Mutating a nanobody against a Sulfitobacter STAS domain

The binder covers a patch formed by two helical stretches of the target and the loops that follow them, where aliphatic and aromatic side chains lie among charged and polar ones. The target is a STAS domain-containing protein from Sulfitobacter, possibly just one domain of it, and the binder is a 121-residue nanobody. Every structure and outcome here is a model's prediction, untested by experiment.

Target sequence: MTCKIMLSDRLHSGKADDLIRLLAQKSGQDITIDGLKVLSVGARAAEILLRFQRFCLSSGHVFQIEASPDFVDDLRLMGMAEALLGGEQPL

Starting nanobody: QVQLVESGGGLVQAGGSLRLSCAASGFTFEILLMAWYRQAPGKEREWVAAIETDDDSTRYADSVKGRFTISRDNAKNTVYLQMNSLKPEDTAVYYCNVFAVDGLSLLYFYWGQGTQVTVSA

Residues are numbered sequentially along each chain, not by an antibody scheme. All mutations are in the binder's three variable loops, CDR1 to CDR3. Each candidate is compared with the parent sequence, meaning the best design so far.

1. What happens when L33R in CDR1 is combined with R59K in CDR2? Result: The candidate ranks far worse and is set aside. In the parent sequence, binder Leu33 grazes target Ala24 and Ser27, while binder Arg59 hydrogen-bonds to the backbone of target Gln25 and Ser27. The candidate has no reliable pose from which to read new contacts. Arginine may be too long for position 33, or lysine may fail to reproduce the bonds of a guanidinium group, but the two effects cannot be separated.

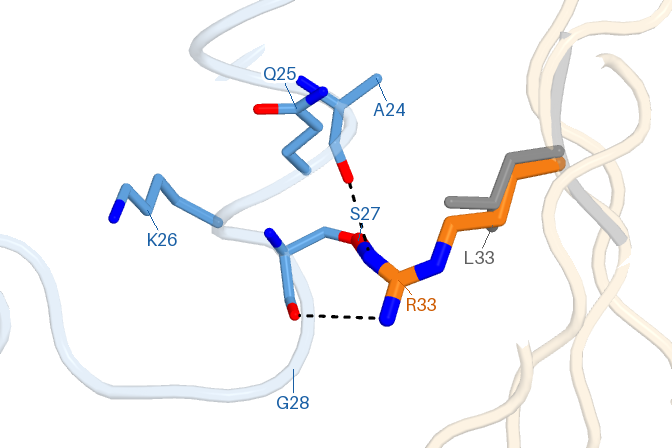
L33R beside target Ala24, Gln25 and Ser27, with the old side chain gray, the new one orange and target residues blue. Only one of the repeated predictions is pictured each time, with dashes for its possible hydrogen bonds; some don't hold up in repeat predictions, and the text doesn't count them.

2. How does S105V in CDR3 fare? Result: It scores far below the parent sequence. Binder Ser105 hydrogen-bonds to target Asp17, and with valine the model cannot place the nanobody with confidence. Valine has no hydroxyl and branches next to the backbone, so it may give up that bond without offering a shape that suits the loop.

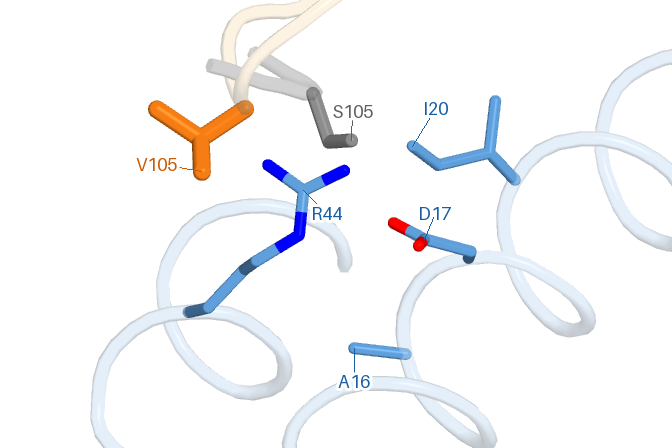
S105V with target Ala16, Asp17, Ile20 and Arg44.

3. What follows from L32E in CDR1 together with L107T in CDR3? Result: The pair underperforms badly in silico, leaving the pose uncertain. Binder Leu32 originally brushes target Ile20. Binder Leu107 rests against the same isoleucine and uses its backbone to hydrogen-bond to target Arg51. Placing a charge and a short polar group near a hydrocarbon side chain plausibly costs packing, though either mutation could be responsible.

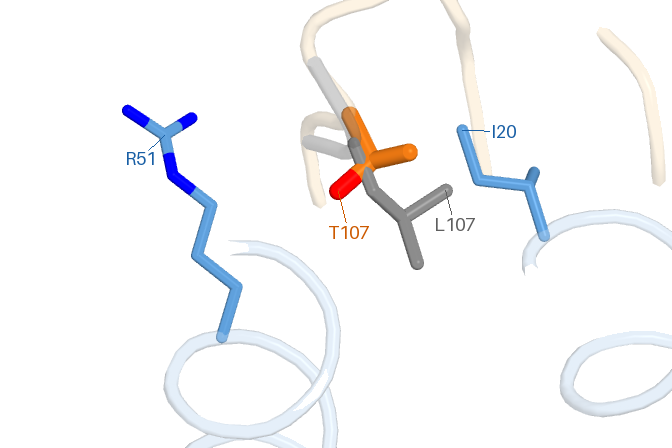
L107T, laid onto the pose of the parent sequence, with target Ile20 and Arg51.

4. Where do L33N in CDR1 and F109Y in CDR3 leave the design? Result: This candidate ranks higher and becomes the parent sequence. Where leucine made only glancing contact, binder Asn33 hydrogen-bonds to the backbone of target Ala24. Binder Phe109 lay against target Arg51 and Phe55, whereas Tyr109 lies against Arg54 and Phe55. Elsewhere, binder Leu32 gains packing with target Ala24, and framework Tyr37 bonds to the backbone of target Gly28. A small polar group seems well matched to accessible backbone, but neither mutation can claim the gain alone.

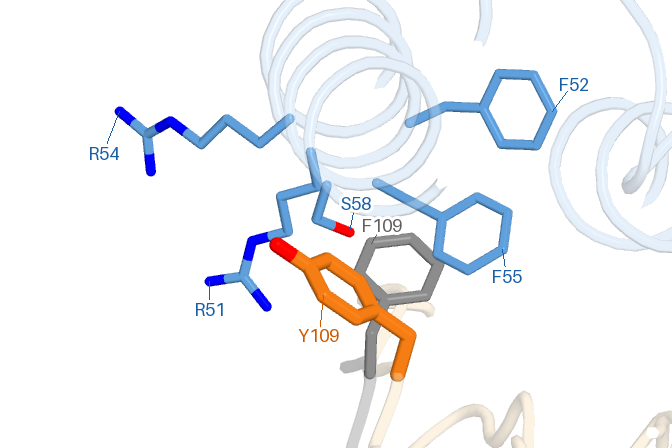
F109Y with target Arg51, Arg54 and Phe55.

5. What does Y108W in CDR3 do? Result: It scores about level with the parent sequence, which is retained. Tyrosine and tryptophan both lean on target Arg51, as aromatic rings often do with arginine. Binder Ser105 picks up contact with target Arg44, to no evident benefit. The larger ring appears to do the same job as the smaller.

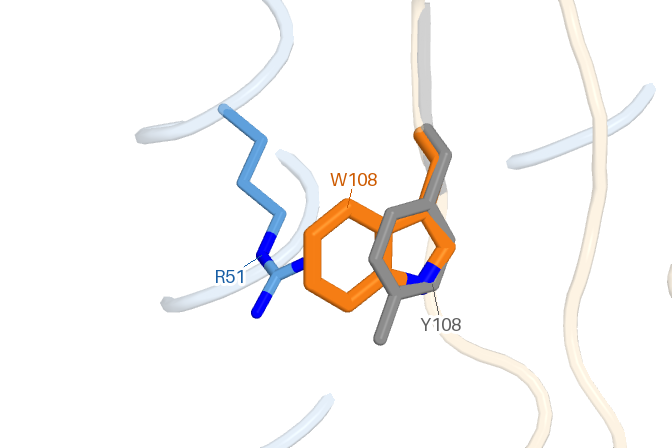
Y108W beside target Arg51.

6. How does the design respond to L32F in CDR1? Result: The candidate ranks far lower. Binder Leu32 sits against target Ala24, and phenylalanine yields no trustworthy arrangement of the complex. Both residues are hydrophobic, so shape is the likelier problem: a broad, rigid ring may not fit where leucine meets the helix.

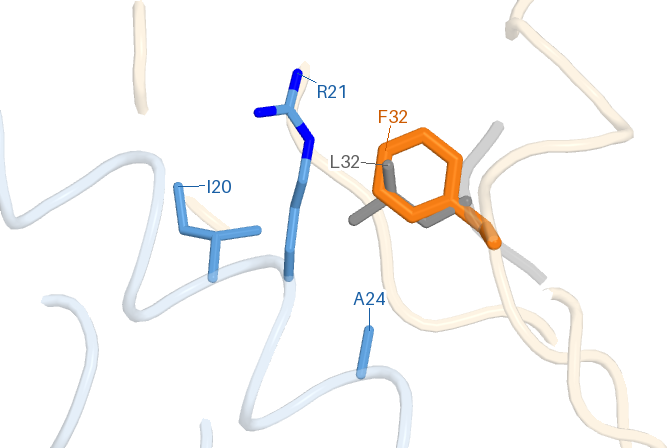
L32F with target Ile20, Arg21 and Ala24.

7. What is the effect of S105W in CDR3? Result: The modelled interaction gets weaker. In this parent sequence, binder Ser105 only skims target Ala16, Asp17, Ile20, Arg44 and Ile48. Tryptophan packs against Asp17, Ile20 and Arg21, but binder Phe99 loses its contact with target Ala24, and binder Leu107 loses target Ile20. The bulky ring seems to win its own contacts by displacing the rest of the loop.

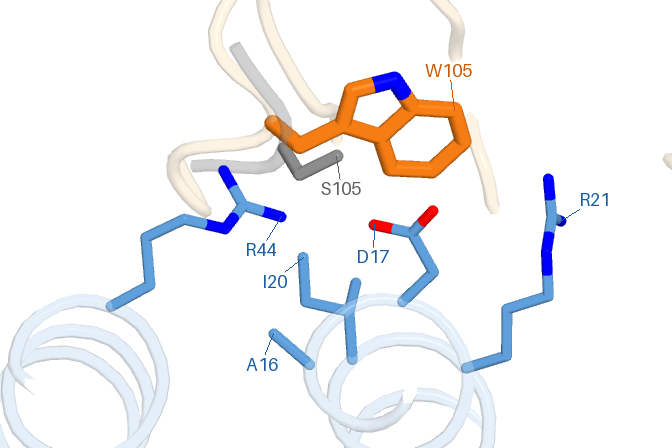
S105W with target Asp17, Ile20 and Arg21.

8. How does E52V in CDR2 compare? Result: It scores below the parent sequence. Valine touches target Gln25, just as binder Glu52 does. Binder Asn33 gains a hydrogen bond to target Ser27, while framework Trp111 loses one to target Ser58. A long polar side chain may suit the neighboring glutamine better, although the local contacts do not explain the drop.

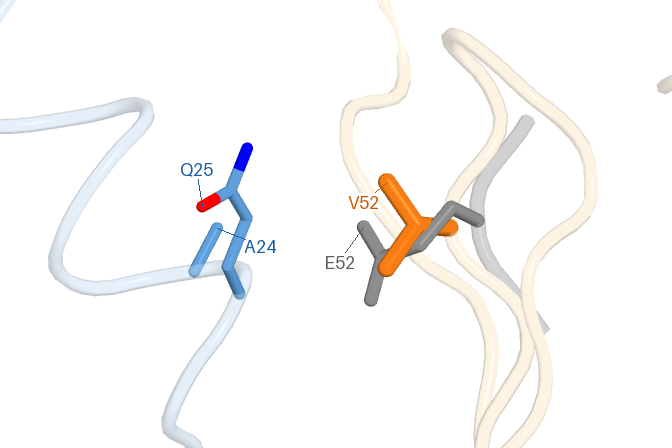
E52V with target Ala24 and Gln25.

9. What comes of Y109D in CDR3? Result: The predicted interaction becomes much weaker. Binder Tyr109 covers target Arg54 and Phe55, and aspartate keeps only the Phe55 contact. Binder Leu107 also parts from target Phe52, and the bond between binder Trp111 and target Ser58 disappears. Nearby arginines might seem to invite an acid, but no salt bridge forms. This spot apparently favors a broad ring over a small charged group.

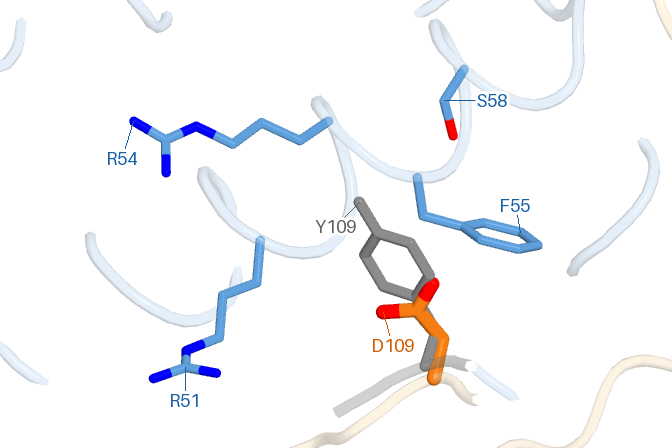
Y109D with target Arg51, Arg54 and Phe55.

10. What happens with V101I in CDR3? Result: The candidate outperforms the parent sequence in silico and replaces it. Binder Val101 contacts target Ile20, and isoleucine keeps that contact while reaching target Asp17. Binder Leu107 also gains packing against target Arg51. One extra carbon probably fills spare room along the helix while preserving valine's branched shape.

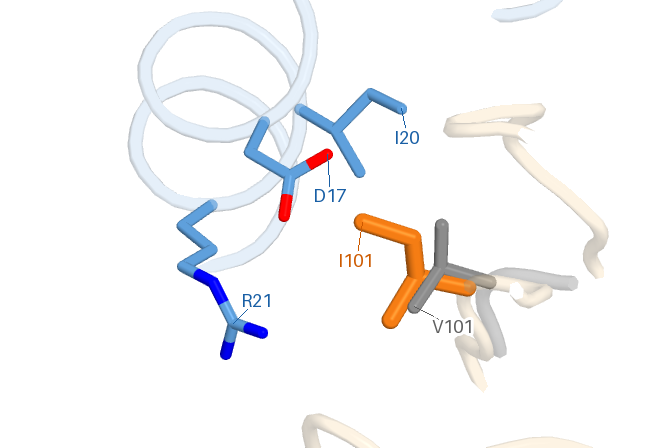
V101I with target Asp17, Ile20 and Arg21.

11. How does L107V in CDR3 turn out? Result: It ranks far worse, and the model settles on no dependable pose. Binder Leu107 bridges the two helices, touching target Ile20, Arg51 and Phe52, with a backbone hydrogen bond to Arg51. Valine is hydrophobic too, but is shorter and branches earlier, like the threonine in candidate 3. Leucine's reach is probably what this site needs.

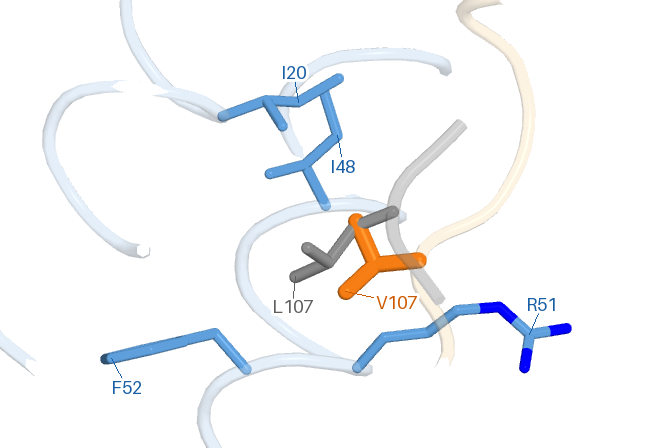
L107V with target Ile20, Ile48, Arg51 and Phe52.

12. What do L32M in CDR1 and R59V in CDR2 do together? Result: They score far below the parent sequence, with no clear placement on the target. Binder Leu32 had been nestled against target Arg21 and Ala24, and binder Arg59 bonded to the backbone of target Gln25 and Ser27. Valine's side chain cannot make those bonds, and flexible methionine may fit less snugly than leucine. The share of each is unknown.

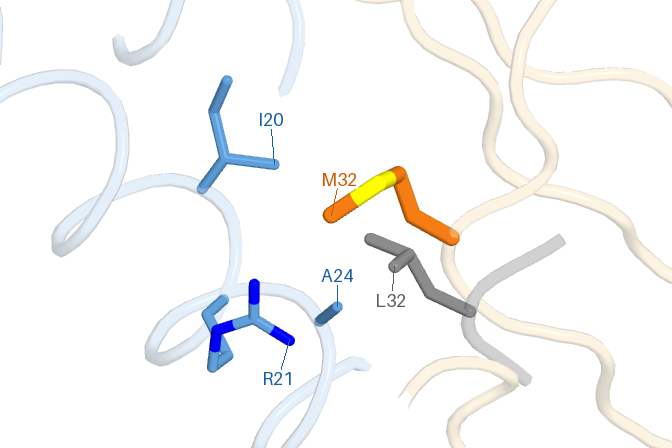
L32M with target Ile20, Arg21 and Ala24.

13. Where does the CDR3 pair F99Y and L106I rank? Result: It ranks much lower, and its pose is unresolved. In the parent sequence, binder Phe99 sits among target Ala24, Ser27, Phe52 and Phe55, and binder Leu106 lies along target Arg44. A hydroxyl could be costly in the largely nonpolar surroundings of position 99, while isoleucine's earlier branch could disturb the loop. Neither idea is tested separately.

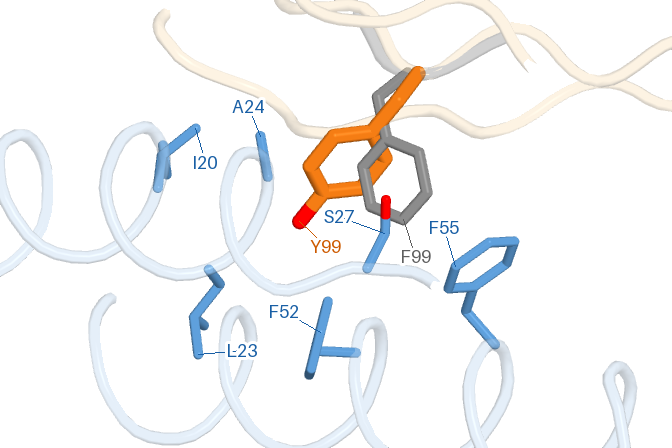
F99Y with target Ala24, Ser27, Phe52 and Phe55.

14. What does S105P in CDR3 bring? Result: The modelled interaction gets much stronger, and this candidate becomes the parent sequence. Serine's hydrogen bond to target Asp17 gives way to proline packing against target Ala16, Asp17 and Ile20, and binder Leu106 gains contact with target Glu47. The hydrogen bond is therefore dispensable. Since valine and tryptophan both did poorly here, hydrophobicity alone is no explanation. Proline's compact ring may fit the helix while holding the loop in a suitable bend.

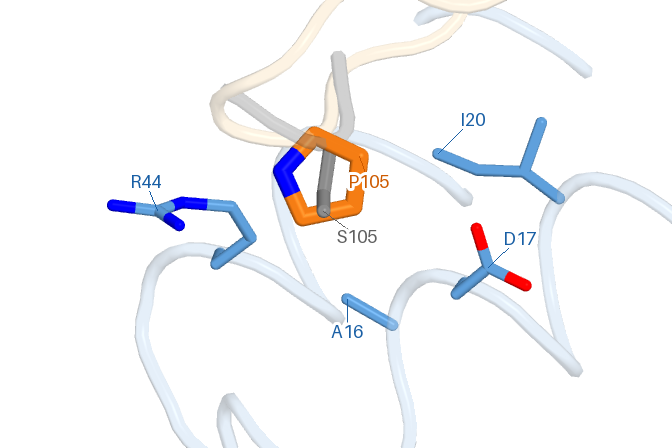
S105P with target Ala16, Asp17 and Ile20.

15. How do E52S in CDR2 and Y109F in CDR3 perform? Result: Together they underperform by a wide margin in silico. Binder Ser52 scarcely reaches target Gln25, which glutamate packed against, while Phe109 keeps tyrosine's contact with target Phe55. Binder Asn33 gains a bond to target Ser27, but binder Tyr37, Arg45 and Ile101 lose contacts with target Gly28, Ser59 and Asp17, respectively. Shortening residue 52 may hurt, as candidate 8 suggests, yet the missing tyrosine hydroxyl could also matter.

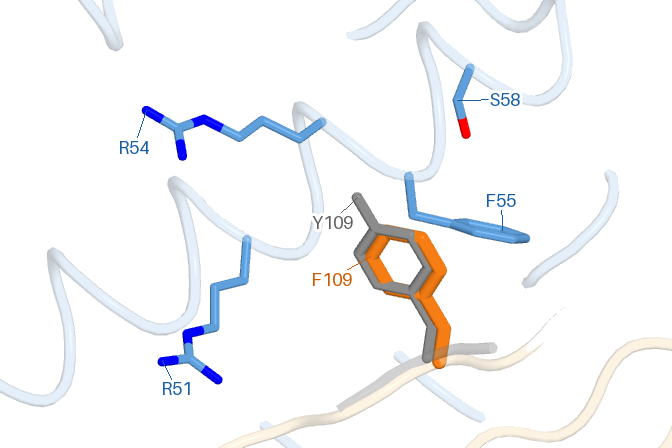
Y109F with target Arg51, Arg54 and Phe55.

16. What does N33S in CDR1 change? Result: The ranking is essentially unchanged, and Asn33 stays. Serine preserves the hydrogen bond to the backbone of target Ala24. Framework Tyr37 gains packing and a bond with target His61, and framework Trp47 bonds to target Ser27. Meanwhile, binder Phe99 loses target Ser27 and binder Leu107 loses its packing on target Arg51. These shifts seem to cancel, suggesting that either small polar residue serves.

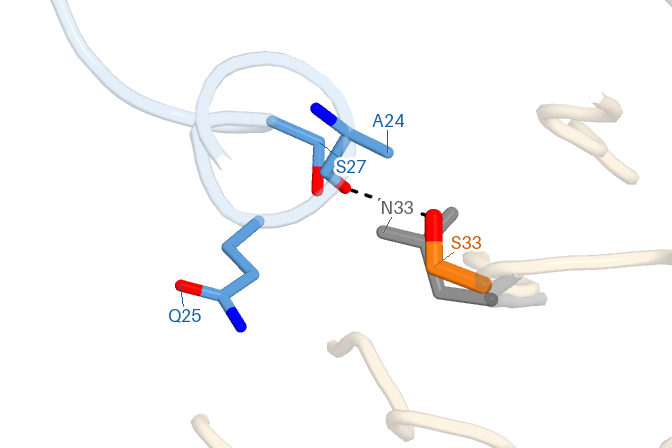
N33S with target Ala24, Gln25 and Ser27.

The best design overall is candidate 14, which carries L33N, V101I, S105P and F109Y. It ranks far above the starting nanobody, and its interface is predicted with confidence.

Final nanobody: QVQLVESGGGLVQAGGSLRLSCAASGFTFEILNMAWYRQAPGKEREWVAAIETDDDSTRYADSVKGRFTISRDNAKNTVYLQMNSLKPEDTAVYYCNVFAIDGLPLLYYYWGQGTQVTVSA

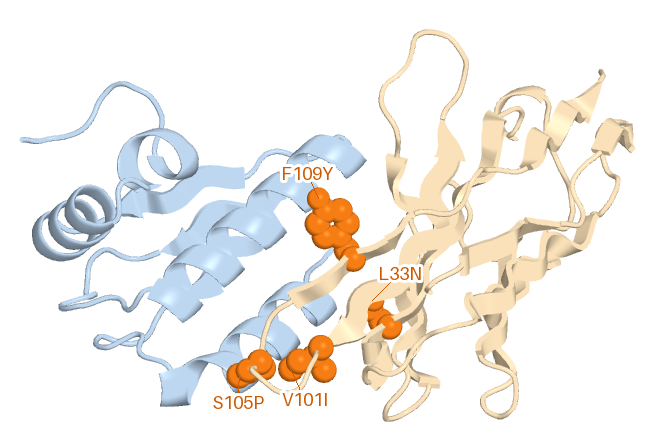
The final complex, with the target pale blue, the binder pale orange and the side chains that differ from the start as orange spheres.

Against this target, the predictions favor closely fitted nonpolar side chains across the two helices. Binder Phe99 and Leu107 cover the patch formed by target Ile20, Ala24, Phe52 and Phe55. Along the first helix, the preferred binder residues are leucine at 32, isoleucine at 101 and proline at 105. Target Phe55 is best met by an aromatic ring at binder position 109, supported by framework Tyr37 and Trp111. At binder position 108, tyrosine and tryptophan do equally well.

Around that core, the predictions favor polar partners: asparagine or serine at binder position 33 for the backbone of target Ala24, and glutamate at 52 beside target Gln25. The best model also has binder Glu30 in a salt bridge with target Arg21, and binder Arg59 bonded to the backbone of target Gln25 and Ser27, though neither was mutated alone.

The clearest things to avoid in the binder are phenylalanine at 32, valine at 52, 105 or 107, tryptophan at 105 and aspartate at 109. In these models, a side chain of the right length and shape counts for more than one that is merely larger or more hydrophobic.